User: The target is a DNA mismatch repair protein MutS-like N-terminal domain-containing protein: MKIDEKLDLLNQYQGILLFREGLFLRAYNQSAYILNEILGQQLKLKFYQAAGARNQWIVKCGFPANKINERLPGAALTSFGYRIAGDFDLTDYGQWFGRRCLEENEMNEMAKADSESLLTTSRRRRSSRCI

The starting binder is an antibody Fv: VH: QVQLQQSGAELVRPGASVTLSCKASGYSKKISNIHWVKQTPVHGLEWIGTIQQILGTTAYNQKFKGKAILTAGKSSSTAYMELRSLTSEDSAVYYCTGQVYAVVYWGQGTLVTVSA VL: DVVMTQTPLSLPVSLGDQASISCRSSQSLVDEDVEIYFHWYLQKPGQSPNLLIYKTSNRASGVPDRFSGSGSGTDFTLKISRVEAEDLGVYFCSQSLYPPHTFGGGTKLEIK

This is the structural model for those sequences.
């Protein structure tokens, strides 16, 4: 399933979608927000621009699929992974996304600057800022 | 400080039920997943099950299905375990345990004694 | 269920001795990508269990460096380079990869 198809499902669903990707279950965008900020799952976040979704910024997190019953008991099986229905409060999602994306981008810029100071000169293009 | 505070010791008769509680206190108001563990001298530590306190959903060790029922309080600061149809085999210390960020916490334990 | 077998059941030591505790799982605990979901707990007299080592070799916060964990697959070892009085108690290994989570039977570290 391509990233734009996953995002389309997410935009139509009220709750959490988990997509099986190899040995992991992945959550995107509002599902990643719900897992971490509402359900306290403390999963590592990765922000990136998705070429397959018109270069929009997206967030993902995940965990090993065999942890589903421990982390999220009662999740319903689907053809693509799992889902958890619910009317979760997304009031702060937009602000959370913007803040966390900038924090992760700033950390990445610092790490790349340190790496470049230790290595020979190399250039790479920077993505546009988070929105 | 985050602490898991469990209810006091229970002396109960065979065939009765008992409900144990586990309350998170300190800076964190919610530990999202609470696990329950049984300890006896003979069998050591046995995982009973887990509850996701926000969702109210549970997963059980098959050995404890029908024996233990895990629930969460309305505030989601307290987790409960009901032990049903008690026998002498249920006499044990019961712990709750949970994780706040990278730190794992255990409650102090609740002694349940089943005696005729 | 994954059976966790600890040896020895009792380990008498003198203070300052090295100590070694073994744990064997009935199935491999290797996560395909990175992590081995194998842990050590210490239960001191009159206390609840406390996490000592997580994911085979990582010391929990506040655990002194005289504790080291190692192993892979089915065989795991906890070593204490110099036993101190505060190290006495019962050590449990555990696995959290395959439900249900299971624990070893315990090893009592005690004074000779």
């Amino acid at each position: 399933m391509k990233i734009d198809e996953k995002l389309d499902l997410l935009n139509q669903y009220q709750g959490i979608l988990l997509f099986r990707e190899g040995l992991f279950l992945r959550a995107y965008n509002q599902s990643a927000y719900i897992l971490n900020e509402i359900l306290g799952q403390q999963l590592k976040l990765k922000f990136y621009q998705a070429a397959g979704a018109r270069n929009q910024w997206i967030v993902k997190c995940g965990f090993p699929a065999n942890k589903i019953n421990e982390r999220l008991p009662g999740a319903a099986l689907t053809s693509f992974g799992y889902r958890i229905a619910g009317d979760f409060d997304l009031t702060d999602y937009g602000q959370w996304f913007g803040r966390r994306c900038l924090e992760e981008n700033e950390m990445n810029e610092m790490a790349k600057a340190d790496s470049e100071s230790l290595l020979t000169t190399s250039r790479r293009r920077r993505s546009s800022r988070c929105i | 400080q985050v602490q898991l505070q469990q209810s006091g010791a229970e002396l109960v008769r065979p065939g009765a039920s008992v409900t144990l509680s586990c309350k998170a206190s300190g800076y964190s108001k919610k530990i999202s997943n609470i696990h329950w563990v049984k300890q006896t001298p003979v069998h050591g530590l046995e995982w009973i099950g887990t509850i996701q306190q926000i969702l109210g959903t549970t997963a059980y060790n098959q050995k404890f299905k029908g024996k233990a029922i895990l629930t969460a309080g309305k505030s989601s600061s307290t987790a409960y375990m009901e032990l049903r149809s008690l026998t002498s085999e249920d006499s044990a210390v019961y712990y709750c345990t949970g994780q706040v960020y990278a730190v794992v916490y255990w409650g102090q334990g609740t002694l349940v004694t089943v005696s005729a | 269920d994954v059976v966790m077998t600890q040896t020895p059941l009792s380990l008498p030591v003198s203070l300052g001795d090295q100590a070694s505790i073994s744990c064997r799982s009935s199935q491999s605990l290797v996560d395909e990508d990175v992590e081995i979901y194998f842990h050590w707990y210490l239960q001191k007299p009159g206390q609840s269990p406390n996490l000592l080592i997580y994911k085979t070799s990582n010391r929990a916060s506040g655990v002194p460096d005289r504790f080291s964990g190692s192993g892979s697959g089915t065989d795991f070892t906890l070593k204490i380079s110099r036993v101190e009085a505060e190290d006495l108690g019962v050590y449990f290994c555990s696995q959290s990869l395959y439900p249900p989570h299971t624990f070893g039977g315990g090893t009592k570290l005690e004074i000779k």

Where do they meet?

Reply: The heavy chain (HC) covers target residues Leu39 to Gln42 and Glu70 to Pro73, and reaches Ile84 and Phe88. The light chain (LC) meets target Leu23, Lys67 and Glu70. Numbering is sequential along each chain, and residues without HC or LC belong to the target. All structures and binding outcomes here are predicted, and none is measured.

User: Is LC Asp33→Asn expected to increase affinity over the reference, meaning the best design so far?

Reply: No, a large decrease is expected. The CDR-L1 aspartate only grazes Leu23 and Phe24, yet the variant has no reliable binding pose. Asparagine keeps the size and removes the charge, so charge may matter, but these contacts don't explain why.

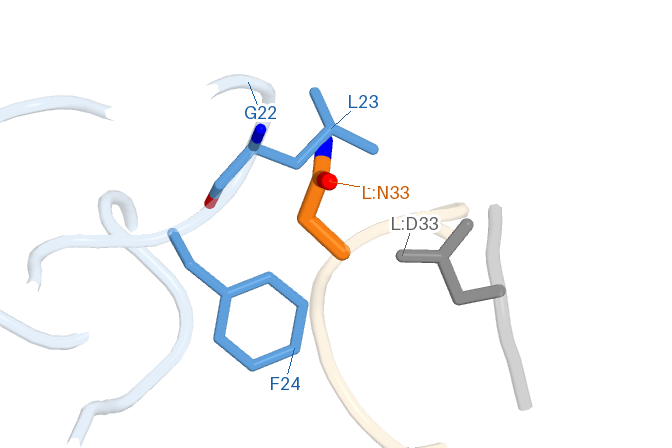
LC Asp33→Asn overlaid on the reference pose near Leu23 and Phe24, with the old side chain gray, the new one orange and target residues blue. In every panel, a dashed line is a polar contact in that particular model; the text follows the consensus of the predictions, so the two can differ.

User: What is the expected affinity change for the HC Leu55→Arg variant?

Reply: A large decrease. This CDR-H2 leucine rests against Leu39, Ile84 and Phe88, and with arginine the antibody cannot be placed confidently. A long, charged side chain probably suits that hydrophobic patch poorly.

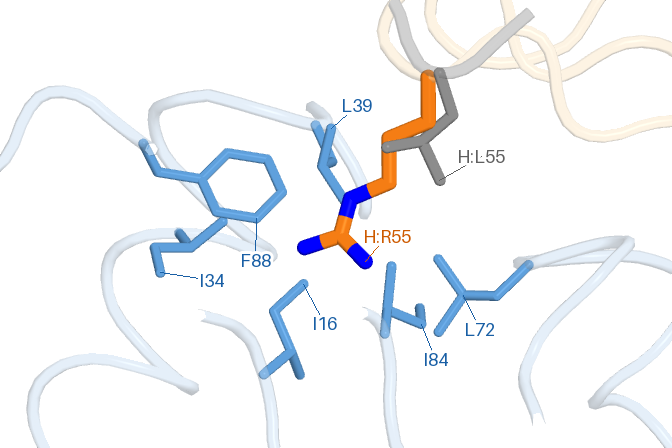
HC Leu55→Arg overlaid on the reference pose, with Leu39, Ile84 and Phe88.

User: What outcome for binding would you anticipate from HC Thr50→Gln?

Reply: A steep predicted decline. The CDR-H2 threonine lies against Glu70, whereas glutamine yields no convincing complex. Both are polar, so the extra length or lost branching may be responsible.

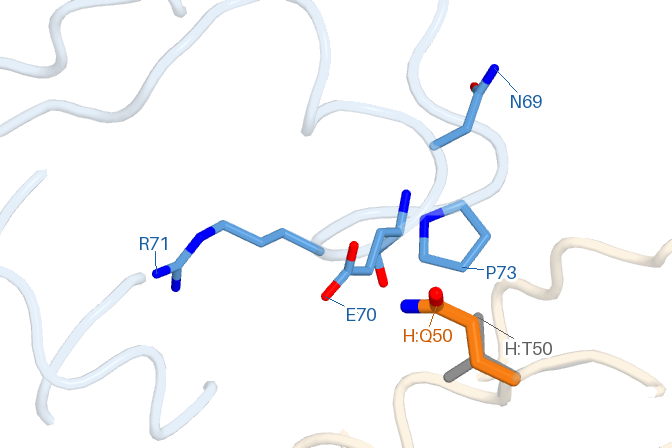
HC Thr50→Gln overlaid on the reference pose, with Asn69, Glu70, Arg71 and Pro73.

User: Classify the predicted effect of HC Ile54→Val on binding as increased, decreased or unchanged.

Reply: Increased, by a wide margin, and this variant becomes the reference. Both side chains contact Leu39 from CDR-H2, so the contacts alone don't explain the gain. Valine is one carbon smaller and may let the loop settle more comfortably while staying hydrophobic.

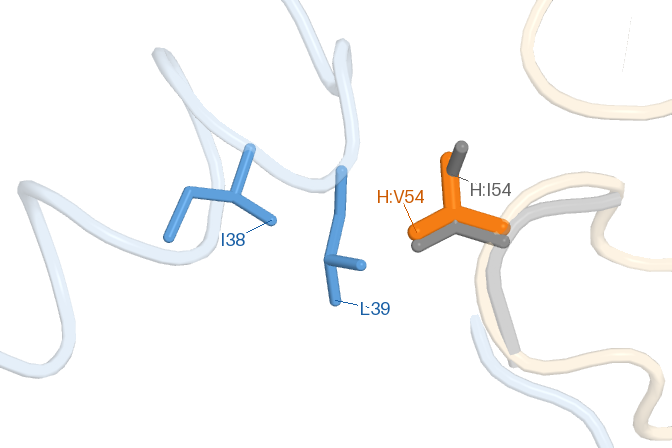
HC Ile54→Val beside Ile38 and Leu39.

User: Compared with the reference, does the HC Tyr101→Phe variant have improved binding?

Reply: No, predicted binding is on a par, so tyrosine stays. Either ring leans on Gln42 from CDR-H3, although the variant lacks the backbone hydrogen bond to that residue. The tyrosine hydroxyl seems to add little.

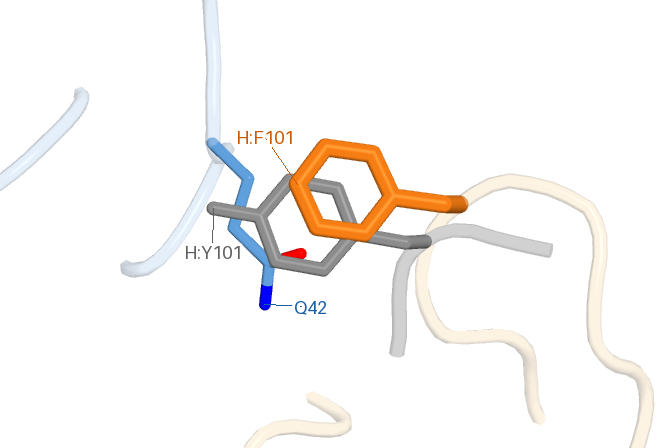
HC Tyr101→Phe beside Gln42.

User: Is HC Leu55→Phe expected to increase affinity?

Reply: No, a large decrease is expected. Leucine touches Leu39 and Phe88 in the current reference, while phenylalanine leaves the pose uncertain. Hydrophobicity alone appears insufficient, perhaps because a rigid ring fits this patch badly.

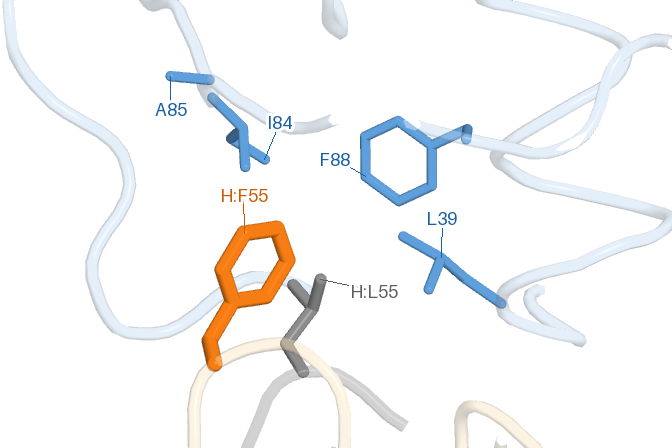
HC Leu55→Phe with Leu39, Ile84 and Phe88.

User: What affinity change is expected for LC Ser96→Asp?

Reply: An increase is predicted, and the mutation joins the reference. This CDR-L3 position keeps its backbone hydrogen bond to Lys67 and adds a salt bridge with it. HC Thr50 also regains the contact with Glu70 seen in the starting design. The new carboxylate lies near the negatively charged Glu70, but attraction to the lysine plausibly outweighs that repulsion.

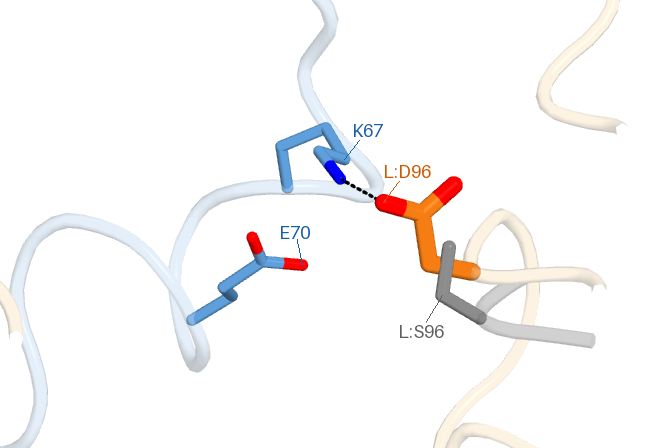
LC Ser96→Asp with Lys67 and Glu70.

User: If you tried HC Tyr101→Phe on this new reference, what would you anticipate?

Reply: Essentially no change in predicted binding, and tyrosine is retained. Here both residues contact Gln42 and make the backbone hydrogen bond to it. Such a bond needs no ring hydroxyl, and that group again looks dispensable.

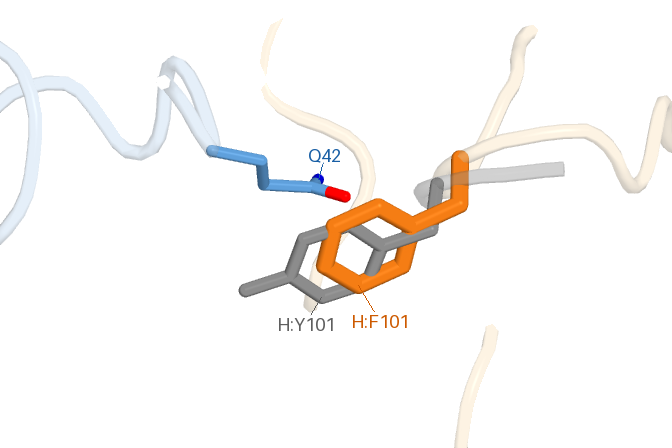
HC Tyr101→Phe next to Gln42.

User: Is predicted binding increased, decreased or unchanged by HC Val54→Ile?

Reply: Greatly decreased, so valine stays. Isoleucine still touches Leu39, but nearby HC Gln52 stops packing against that residue. The extra carbon may disturb how the loop sits, which agrees with the earlier gain from removing it.

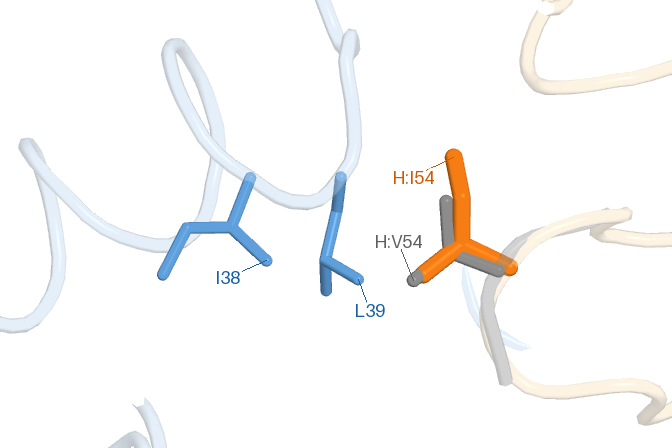
HC Val54→Ile beside Ile38 and Leu39.

User: Does the LC His101→Asn variant bind better than the reference?

Reply: No, modelled binding is about level, and histidine is kept. The CDR-L3 histidine rests on Glu70 and hydrogen-bonds to it, while asparagine makes no lasting target contact. Losing both interactions at no clear cost suggests that they contribute little overall.

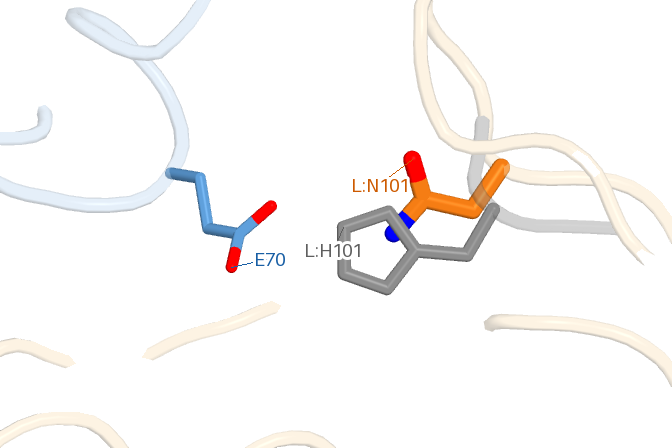
LC His101→Asn near Glu70.

User: Is HC Thr57→Tyr expected to raise affinity?

Reply: No, a sharp drop is expected. This CDR-H2 threonine sits against Pro73 and hydrogen-bonds to its backbone. With tyrosine, no dependable pose emerges. Tyrosine also has a hydroxyl, but carries it beyond a bulky ring, probably too far out to make the same bond.

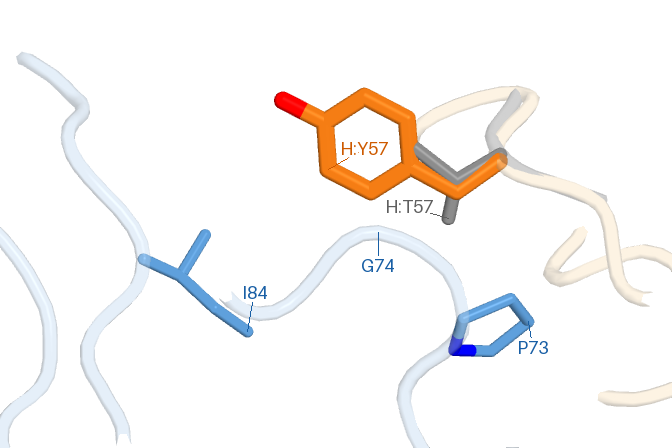
HC Thr57→Tyr with Pro73, Gly74 and Ile84.

User: What is the expected affinity change for HC Leu55→Phe on the present reference?

Reply: Again a large decrease. Leucine's contacts with Leu39 and Phe88 give way to an uncertain pose. The salt bridge from LC Asp96 apparently cannot compensate for a ring here.

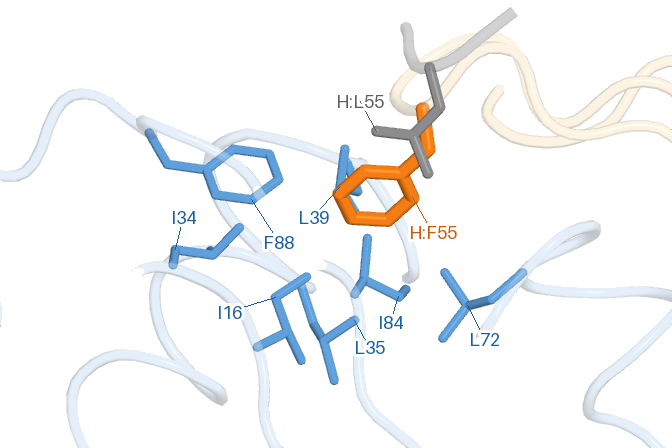
HC Leu55→Phe overlaid on the reference pose, with Leu39, Leu72, Ile84 and Phe88.

User: What would you anticipate for binding with HC Ser32→Tyr?

Reply: A large predicted decline. The CDR-H1 serine touches Gly40 and hydrogen-bonds to Gln41 and the backbone of Leu39 and Gly40. Tyrosine lies against Leu39 and Gly40 but makes none of those bonds, and HC Thr50 loses contact with Glu70. A small polar residue seems better suited to this stretch of backbone.

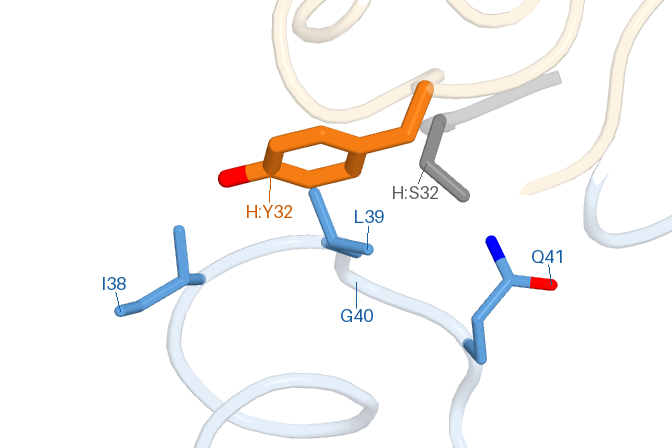
HC Ser32→Tyr with Ile38, Leu39, Gly40 and Gln41.

User: How would you classify predicted binding after HC Leu55→Thr?

Reply: Strongly decreased. Threonine gives no trustworthy pose, and being shorter and more polar, it probably cannot replace leucine against Leu39 and Phe88. Together with arginine and phenylalanine, it suggests that this patch needs both a nonpolar surface and a particular shape.

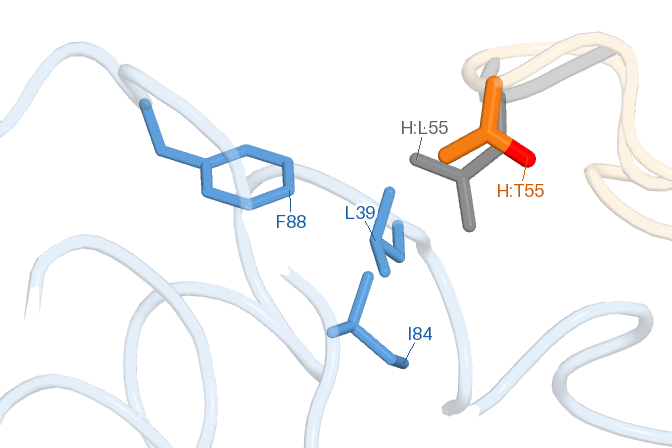
HC Leu55→Thr with Leu39, Ile84 and Phe88.

User: Against the reference, does HC Thr58→Ala improve binding?

Reply: Yes, predicted binding improves, and the mutation is carried forward. Either residue only brushes Pro73 from CDR-H2, and elsewhere LC Tyr37 loses a contact with Pro64. These contacts don't account for the gain, though an indirect effect on loop shape is possible.

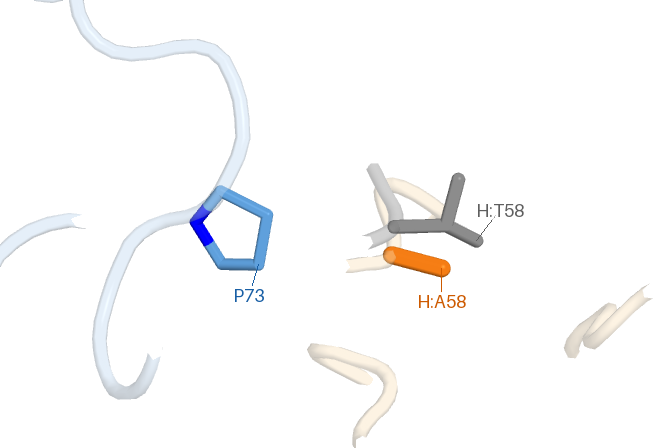
HC Thr58→Ala near Pro73.

User: Which design is best overall?

Reply: The one combining HC Ile54→Val, LC Ser96→Asp and HC Thr58→Ala. It has a confidently modelled interface and is predicted to bind far better than the starting antibody.

Its sequence is: VH: QVQLQQSGAELVRPGASVTLSCKASGYSKKISNIHWVKQTPVHGLEWIGTIQQVLGTAAYNQKFKGKAILTAGKSSSTAYMELRSLTSEDSAVYYCTGQVYAVVYWGQGTLVTVSA VL: DVVMTQTPLSLPVSLGDQASISCRSSQSLVDEDVEIYFHWYLQKPGQSPNLLIYKTSNRASGVPDRFSGSGSGTDFTLKISRVEAEDLGVYFCSQDLYPPHTFGGGTKLEIK

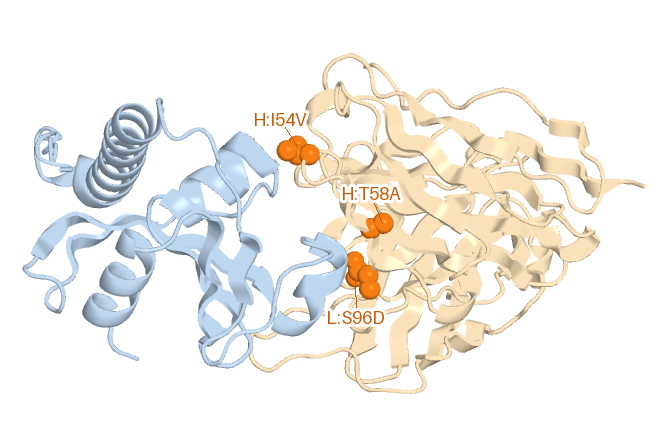
The whole final complex, with the target pale blue, the binder pale orange and side chains that differ from the start as orange spheres.

User: What does this target want from a binder?

Reply: The predictions favor a closely fitted CDR-H2, with leucine at HC 55 against Leu39 and Phe88, valine at HC 54 against Ile38 and Leu39, and alanine over threonine at HC 58. They also favor small polar residues at three contacts: HC Ser32 along Leu39 to Gln41, HC Thr50 at Glu70 and HC Thr57 at Pro73. HC Asn33 and HC Gln52 add hydrogen bonds to the target backbone, though no variant tests them.

On the light chain, aspartate is preferred both at LC 96, where it pairs with Lys67, and at LC 33, which touches Phe24 in the final design. Phenylalanine at HC 101 and asparagine at LC 101 are tolerated without benefit.

The predictions argue against swapping LC Asp33 for neutral asparagine, against the larger side chains tried at HC 32, 50, 54 and 57, and against replacing HC Leu55 with a charged, aromatic or small polar residue.